Q: A lysine projects from a helix of the target, beside a leucine and an isoleucine. What is this protein, and what faces it?

A: It is a Paenibacillus protein containing a replicative helicase inhibitor G39P N-terminal domain, faced by an antibody Fv. All structures and binding outcomes here are computed, not measured.

Q: The target sequence is: MTRNELNKLFLIINNAYQNFSIDEVKMTFWHNMLEDFPFEIALSNLRQHVYTEKYPPTIADIRKPLEVELANYLQLKEATQHRLKMMEEWHYRAVIKGEAAYD

The starting Fv is: VH: QVQLVESGGGLVQPGRSLRLSCAASGFTISGYDVHWVRQVPGKGLEWVSGILFLGGSPVYADFVKGRFTIARDNAKNSLFLQMNSLRAEDTALYYCAKRNSGFEDYSFGMAVWGQGTTVTVSS VL: AIQMTQSPSSLSASVGDRVTITCRTSQTYATLVNWYQQKPGKAPKLLIYDTDNLQSGVPSRFSGSGYGTDFTLTISSLQPEDFATYFCQQVSGRLYAFGQGTKVEIK

Here is the predicted structure of the unmutated complex.
């Protein structure tokens, strides 16, 4: 992911978890560790984590492959672009074992 | 459609209190980050306060200094700003604004604004 | 405290000109910048969100970018309807801060 995409990821984590600190060293390290990792997948993993976990995610939680197929990132990106606009709850049903977001 | 309508502005003396209201329609206010932004006529925009969808305490600009309290009433689908110890520099047009922090479009931009309500603090 | 400094405070331009407005911050990490247009008597209108994303219904002549501590709004070919005041807005942590504004006037 790009630096700007990681900025967004960090802001979401910081908003969801009051005890998540941000500094330049942490940001640089996370960027290096996630440079090759797709933002859309990272955002999906973050959303799942926010629903189920009370502590901020680690890099491993963000990089975690989903049980849903990840072999075709471009296909997933094209299929879910409009769904990313509803990401916090509804993306959950697309990538998580039948747990549907409800409204 | 999605709308925000502010009310409760008026003329008040320094040191007094005023409560602003923002009625939301077309969406459930508890599902989104909602904010107060003010503007002195002919001048710039100034962020005042926000209440976050994902939880945590409300947030305030430094100039608030404990004088203002933001609150949400989910039964009324409304946002409030309680303004105490008002000063002349609080004179402004107060907007309510919403960002897409829920299911439509997750972004940090404030995409929906009300018309604003005018607060005048003078002797 | 984090401050967003916007420049210029005003500019004069002709229809068809390329216009660039800059906002500067002291912080390079976990920062996004939004851009708003405001016409007299109207609420602000979101143009660019999360630094470089074009808001729905906004013409493609508007673009945003971030580089170091500098964030830029560009209008590639100014149109008559683009004469307005423009504001940047920094998002950092849970806090928001607006720039002072840039008034774009007809030359």
């Amino acid at each position: 992911m790009t630096r700007n995409e990681l900025n967004k990821l960090f802001l979401i984590i910081n908003n969801a978890y009051q005890n998540f600190s941000i500094d330049e060293v942490k940001m640089t390290f996370w960027h290096n560790m996630l440079e090759d990792f797709p933002f859309e997948i990272a955002l999906s993993n973050l959303r799942q984590h926010v629903y189920t976990e009370k502590y901020p995610p680690t890099i491993a939680d963000i990089r975690k492959p989903l049980e849903v197929e990840l072999a075709n990132y471009l296909q997933l990106k094209e299929a879910t672009q409009h769904r990313l606009k509803m990401m916090e709850e509804w993306h959950y049903r697309a990538v998580i074992k039948g747990e549907a977001a409800y409204d | 459609q999605v709308q925000l309508v502010e009310s409760g502005g008026g003329l008040v003396q320094p040191g007094r209190s005023l409560r602003l209201s923002c009625a939301a329609s077309g969406f459930t206010i508890s599902g989104y980050d909602v904010h107060w932004v003010r503007q002195v006529p002919g001048k710039g925009l100034e962020w005042v306060s926000g209440i976050l969808f994902l939880g945590g305490s409300p947030v305030y600009a430094d100039f608030v200094k404990g004088r203002f309290t933001i609150a949400r009433d989910n039964a009324k689908n409304s946002l409030f700003l309680q303004m105490n110890s008002l000063r002349a520099e609080d004179t402004a047009l107060y907007y309510c604004a919403k960002r897409n922090s829920g299911f439509e479009d997750y972004s940090f931009g404030m995409a929906v604004w009300g018309q604003g309500t005018t607060v005048t603090v003078s002797s | 405290a984090i401050q967003m400094t916007q420049s210029p405070s005003s500019l004069s331009a002709s229809v068809g000109d390329r216009v660039t407005i800059t906002c500067r911050t002291s912080q390079t990490y976990a920062t996004l910048v939004n851009w708003y247009q405001q016409k007299p008597g109207k609420a602000p209108k979101l143009l660019i969100y999360d630094t470089d994303n074009l808001q729905s219904g906004v013409p493609s002549r508007f673009s945003g970018s971030g580089y170091g501590t500098d964030f830029t709004l560009t209008i590639s070919s100014l149109q008559p309807e683009d004469f307005a005041t423009y504001f940047c807005q920094q998002v950092s942590g849970r806090l928001y801060a607006f720039g002072q504004g840039t008034k774009v006037e007809i030359k």

How does it sit?

A: Numbering runs sequentially along each chain, heavy (HC) and light (LC). HC Tyr106 and Phe108 cover target Ile12, LC Asp50 forms a salt bridge with target Lys8, and LC Tyr29 lies along target Ile22 to Glu24. Each design is compared with the baseline, the best so far.

Q: Does LC Gly93→Leu weaken the hold on the target?

A: No, the predicted hold becomes firmer. Glycine's backbone hydrogen bond to target Asn15 gives way to leucine resting against target Ile22, and the shifted pose brings HC Leu52 onto Asn15. The hydrophobic contact plausibly outweighs the lost bond. This becomes the baseline.

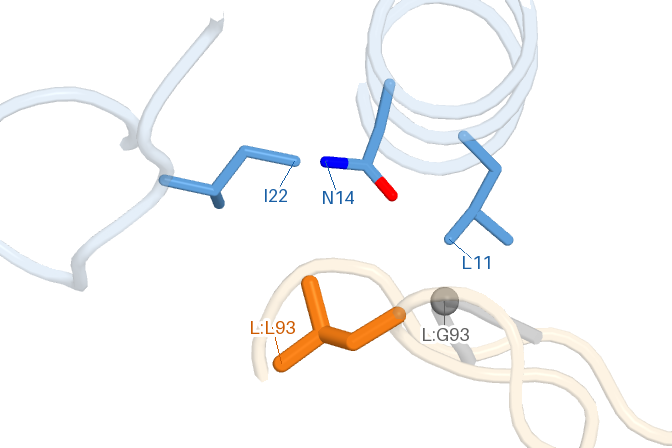
LC Gly93→Leu near target Leu11, Asn14 and Ile22, with the old side chain gray, the new orange and target residues blue. Dashes in these pictures mark polar contacts in a single prediction; the text goes by what most predictions agree on, which may be fewer bonds.

Q: Does LC Asn53→Glu make a better or a worse binder?

A: Neither; predicted binding stays comparable. The pose moves, but neither side chain keeps contact with the target, so the charge has no evident partner. The baseline stays.

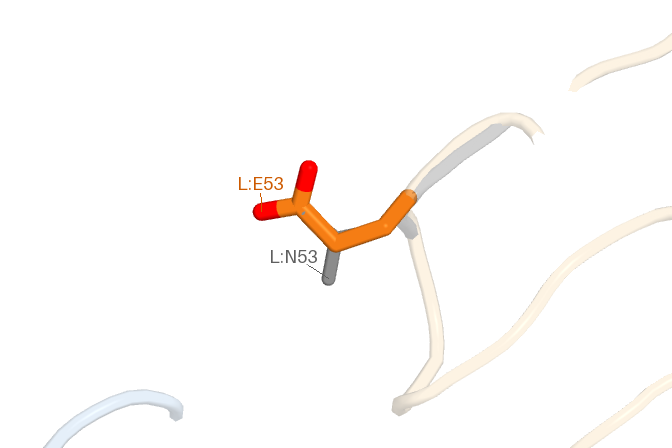
LC Asn53→Glu, with no target residue close enough to draw.

Q: Does HC Leu54→Met + HC Ser57→Gln + LC Tyr29→Phe make it stick better?

A: No, modelled binding stays roughly where it is. Methionine trades leucine's contact with target Ala16 for glancing ones, glutamine keeps serine's hydrogen bond to target Gln18, and phenylalanine keeps tyrosine's contacts while adding target Met27. None is carried forward.

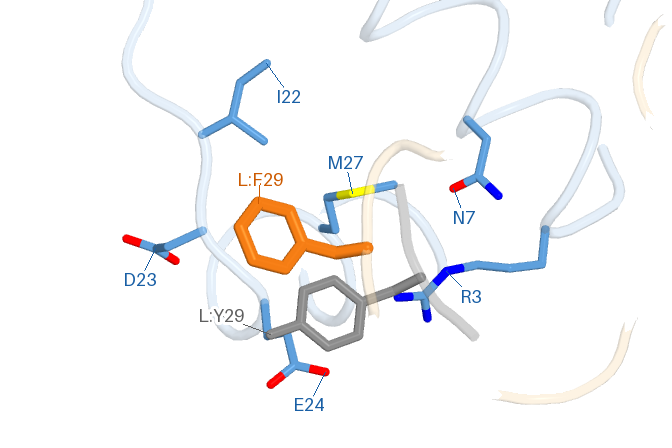
LC Tyr29→Phe beside target Ile22, Asp23, Glu24 and Met27.

Q: What would you anticipate from HC Ser107→Gly + LC Asp50→Gly?

A: A predicted decline, so both are dropped. Serine only grazes target Lys8, but removing aspartate breaks the salt bridge, and HC Tyr106 loses its backbone bond to that lysine too. Losing the charge pair is the likelier cause, though neither replacement is isolated.

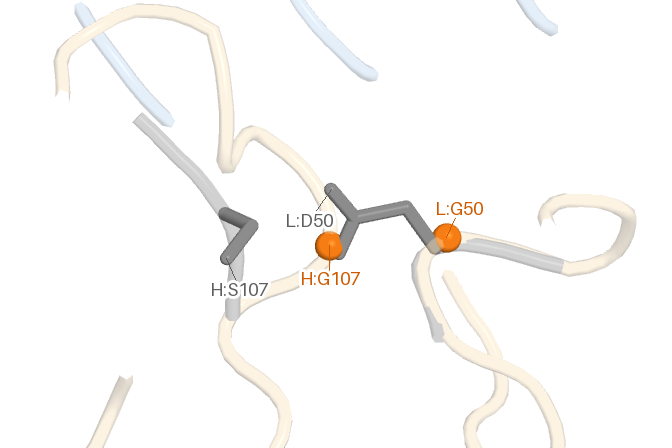
LC Asp50→Gly and HC Ser107→Gly, with no target residue close enough to draw.

Q: Would HC Gly26→Ser + HC Tyr106→Phe + LC Val91→Lys hurt?

A: Yes, it is predicted to hurt. HC position 106 still meets target Ile12 and reaches Arg47, but loses its hydrogen bonds to target Lys8 and Asn15. The new lysine bonds to Asn15 instead, while the serine makes no lasting contact. Tyrosine's bonds may matter, but the blame cannot be divided. The baseline stands.

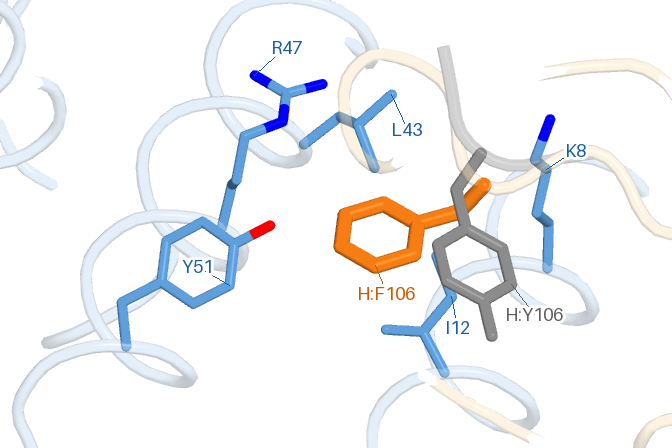
HC Tyr106→Phe near target Lys8, Ile12 and Arg47.

Q: Can HC Tyr32→His + HC Phe103→Tyr + LC Ala30→Tyr be regarded as beneficial?

A: No, it is predicted to be strongly detrimental and is discarded. LC position 30 loses its backbone bond to target Asn7 as tyrosine settles against target Phe10, Ile22 and Met27, and LC Tyr29 leaves Ile22 and Asp23. HC Tyr103 engages target Arg47 and Tyr51 more closely, and the histidine stays clear. Crowding of the LC loop is one possible explanation.

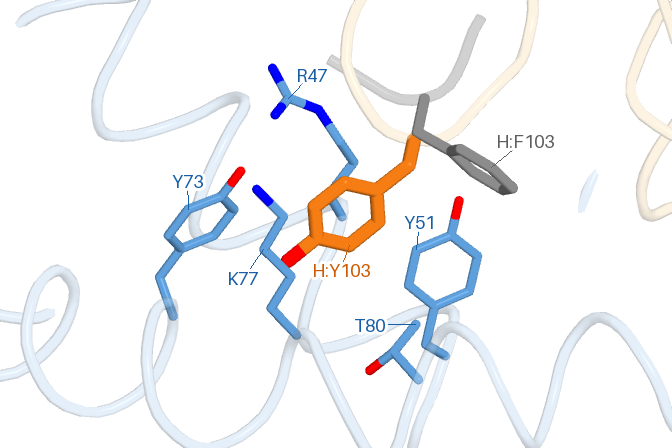
HC Phe103→Tyr near target Arg47 and Tyr51.

Q: Does HC Phe27→Tyr + HC Phe53→Val reduce the hold?

A: No, the computed hold is firmer, and both join the baseline. Neither position steadily touches the target before or after, so contacts do not explain the gain.

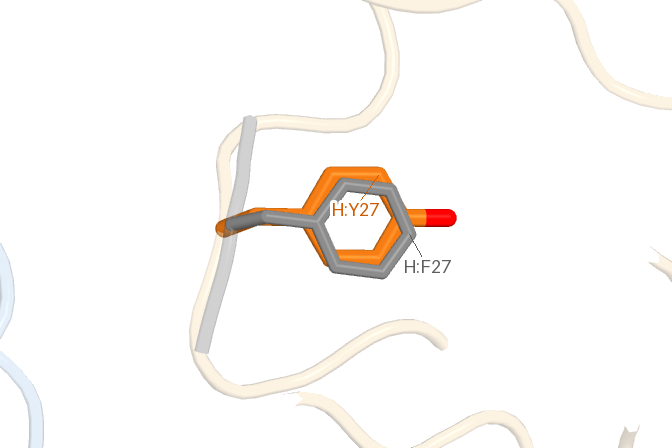
HC Phe27→Tyr, with no target residue close enough to draw.

Q: Is the binder better or worse with HC Gly26→Phe + LC Ser92→Leu?

A: It is predicted to be comparable. Phenylalanine finds target Tyr92, outside the main site, while leucine, like serine, only brushes target Leu11. Neither is kept.

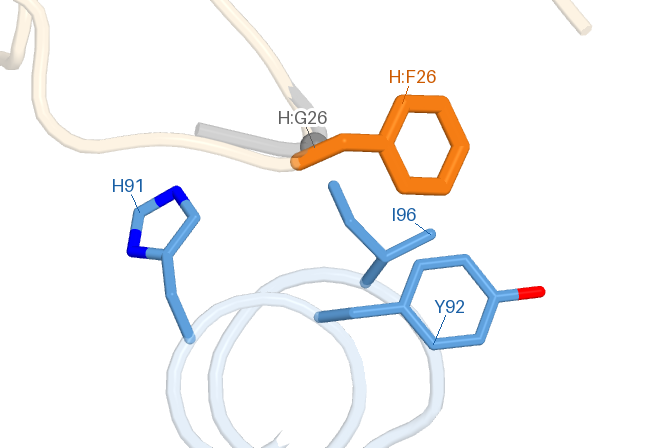
HC Gly26→Phe near target His91, Tyr92 and Ile96.

Q: Does HC Thr28→Arg + HC Phe108→Tyr + LC Tyr29→Pro improve sticking?

A: No, predicted binding is far worse, and the baseline stays. HC Tyr108 keeps target Leu11 but swaps packing against target Ile12 for a hydrogen bond to its backbone. Proline cannot reach target Glu24 and Met27 as tyrosine does, and arginine makes no steady contact. Either loss of ring packing could contribute.

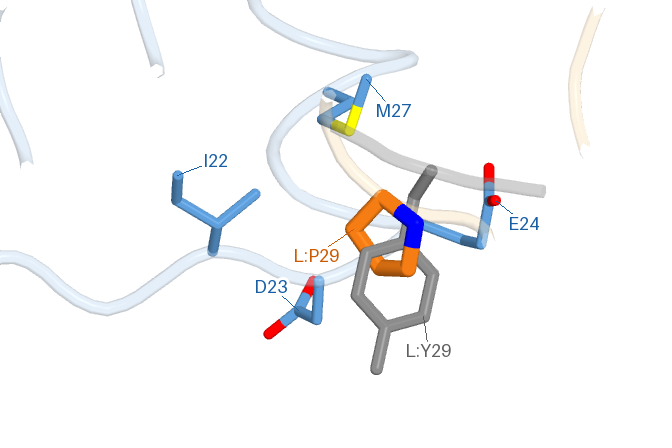
LC Tyr29→Pro beside target Ile22, Asp23, Glu24 and Met27.

Q: What outcome do you expect from HC Ile29→Leu + HC Pro58→Lys + LC Arg94→Lys?

A: A predicted improvement, and all three enter the baseline. LC position 94 moves from target Gln18 to Asn15, HC Lys58 skims target Tyr102, and HC Leu29 stays off the target. The shift also takes HC Phe103 away from target Ile12, Leu43 and Leu46, so the source of the gain is unclear.

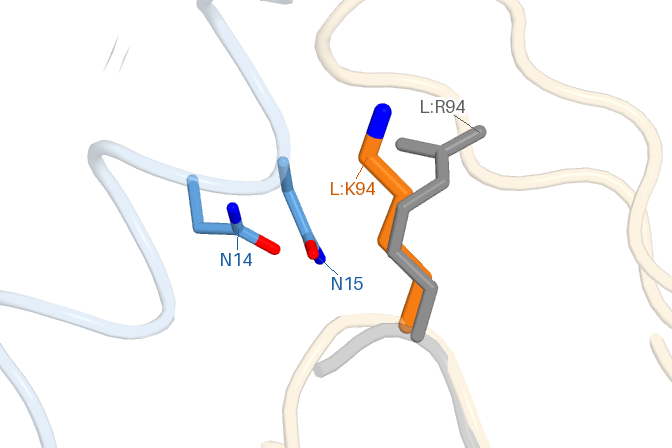
LC Arg94→Lys near target Asn14 and Asn15.

Q: Would HC Phe103→Lys + HC Glu104→Asp hurt sticking?

A: No, the prediction shows no real effect. Lysine, like phenylalanine, only grazes target Arg47, and aspartate leans against that arginine in place of glutamate's backbone bond. This edge appears tolerant. The baseline is unchanged.

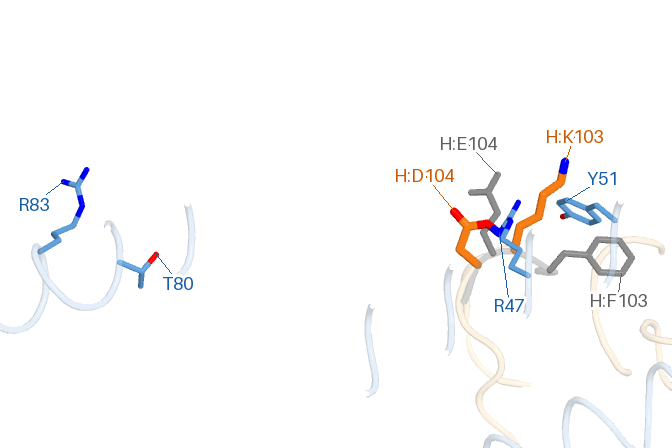
HC Phe103→Lys and HC Glu104→Asp near target Arg47 and Tyr51.

Q: Is LC Asp52→Asn beneficial for engagement?

A: No, it is predicted to be inconsequential and is not kept. A faint contact with target Asn4 becomes a hydrogen bond, and LC Asp50 and Thr51 bond there too. Such bonds may merely replace those made with water.

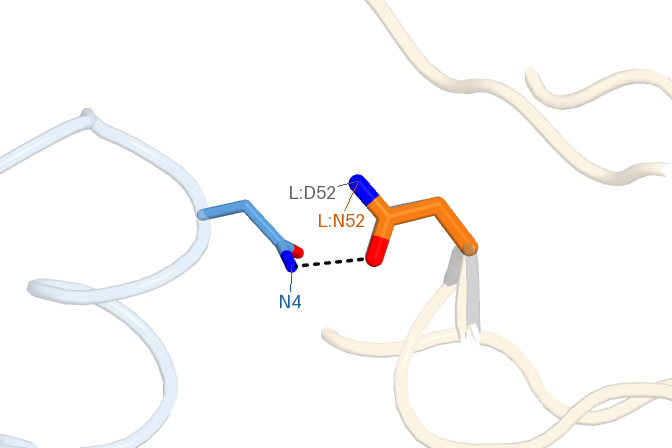
LC Asp52→Asn beside target Asn4.

Q: Does HC Phe108→Gln + LC Leu93→Ala loosen the hold?

A: Yes, the modelled hold is greatly reduced. Glutamine keeps target Leu11 but loses Ile12, alanine leaves target Ile22 for Asn14, and HC Tyr106 loses its bond to target Lys8. Giving up hydrophobic cover in both places probably explains it. Both are dropped.

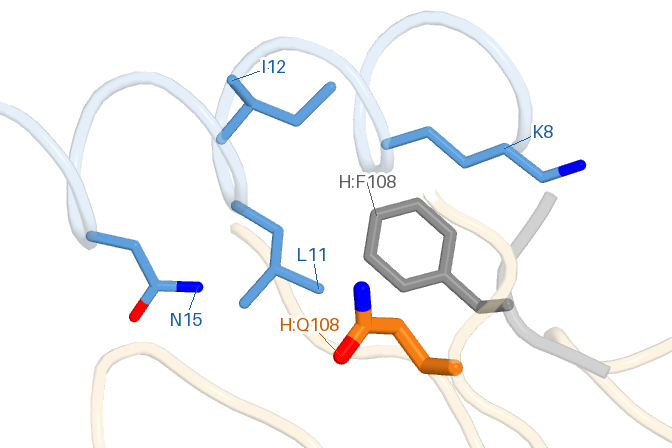
HC Phe108→Gln near target Lys8, Leu11, Ile12 and Asn15.

Q: Does LC Ala30→Leu give a better or a worse binder?

A: A worse one in the prediction, so alanine stays. Leucine reaches target Phe10, Leu11 and Met27, but the backbone bonds from LC positions 30 and 31 to target Asn7 vanish, and LC Tyr29 and Leu93 lose target Ile22. As with tyrosine here, bulk seems to displace its neighbours.

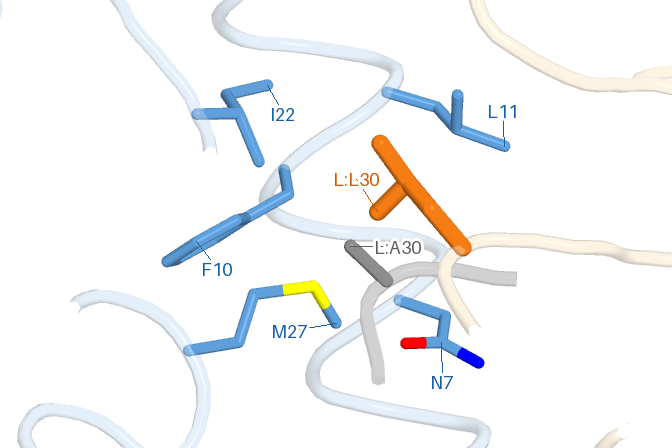
LC Ala30→Leu among target Asn7, Phe10, Leu11, Ile22 and Met27.

Q: Does HC Phe108→Trp make it stick better?

A: No, predicted binding worsens, and phenylalanine stays. Tryptophan keeps target Leu11 and Ile12 and adds Asn15, while the pose shifts. No lost contact explains the decline; the larger ring may simply fit less well.

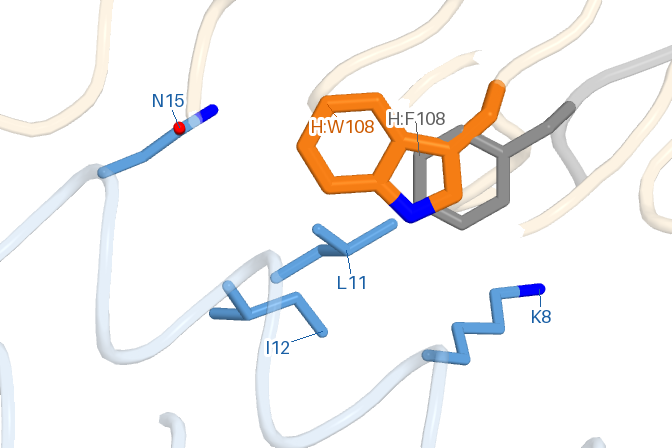
HC Phe108→Trp near target Lys8, Leu11, Ile12 and Asn15.

Q: Which design is best overall?

A: The one combining HC Phe27→Tyr + HC Ile29→Leu + HC Phe53→Val + HC Pro58→Lys + LC Gly93→Leu + LC Arg94→Lys. It is predicted to bind far better than the start, with a confidently modelled interface.

Its sequence is: VH: QVQLVESGGGLVQPGRSLRLSCAASGYTLSGYDVHWVRQVPGKGLEWVSGILVLGGSKVYADFVKGRFTIARDNAKNSLFLQMNSLRAEDTALYYCAKRNSGFEDYSFGMAVWGQGTTVTVSS VL: AIQMTQSPSSLSASVGDRVTITCRTSQTYATLVNWYQQKPGKAPKLLIYDTDNLQSGVPSRFSGSGYGTDFTLTISSLQPEDFATYFCQQVSLKLYAFGQGTKVEIK

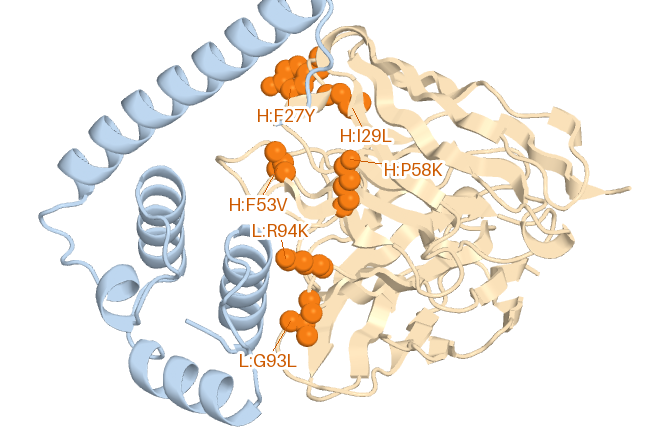
The final complex, with the target pale blue, the binder pale orange and side chains that differ from the start as orange spheres.

Q: What does this target want from a binder?

A: The predictions favor well-fitted hydrophobic cover: phenylalanine at HC 108 over target Leu11 and Ile12, and leucine at LC 93 against target Ile22. They favor a small residue at LC 30, which preserves the loop's backbone bonds to target Asn7. Designs with several replacements also suggest keeping an aromatic ring at LC 29, aspartate at LC 50 opposite target Lys8, and tyrosine at HC 106.

They argue against bulk at LC 30, larger or more polar residues at HC 108, and losing the salt bridge. Extra contacts at the margins, such as target Asn4 or Tyr92, bring no predicted gain.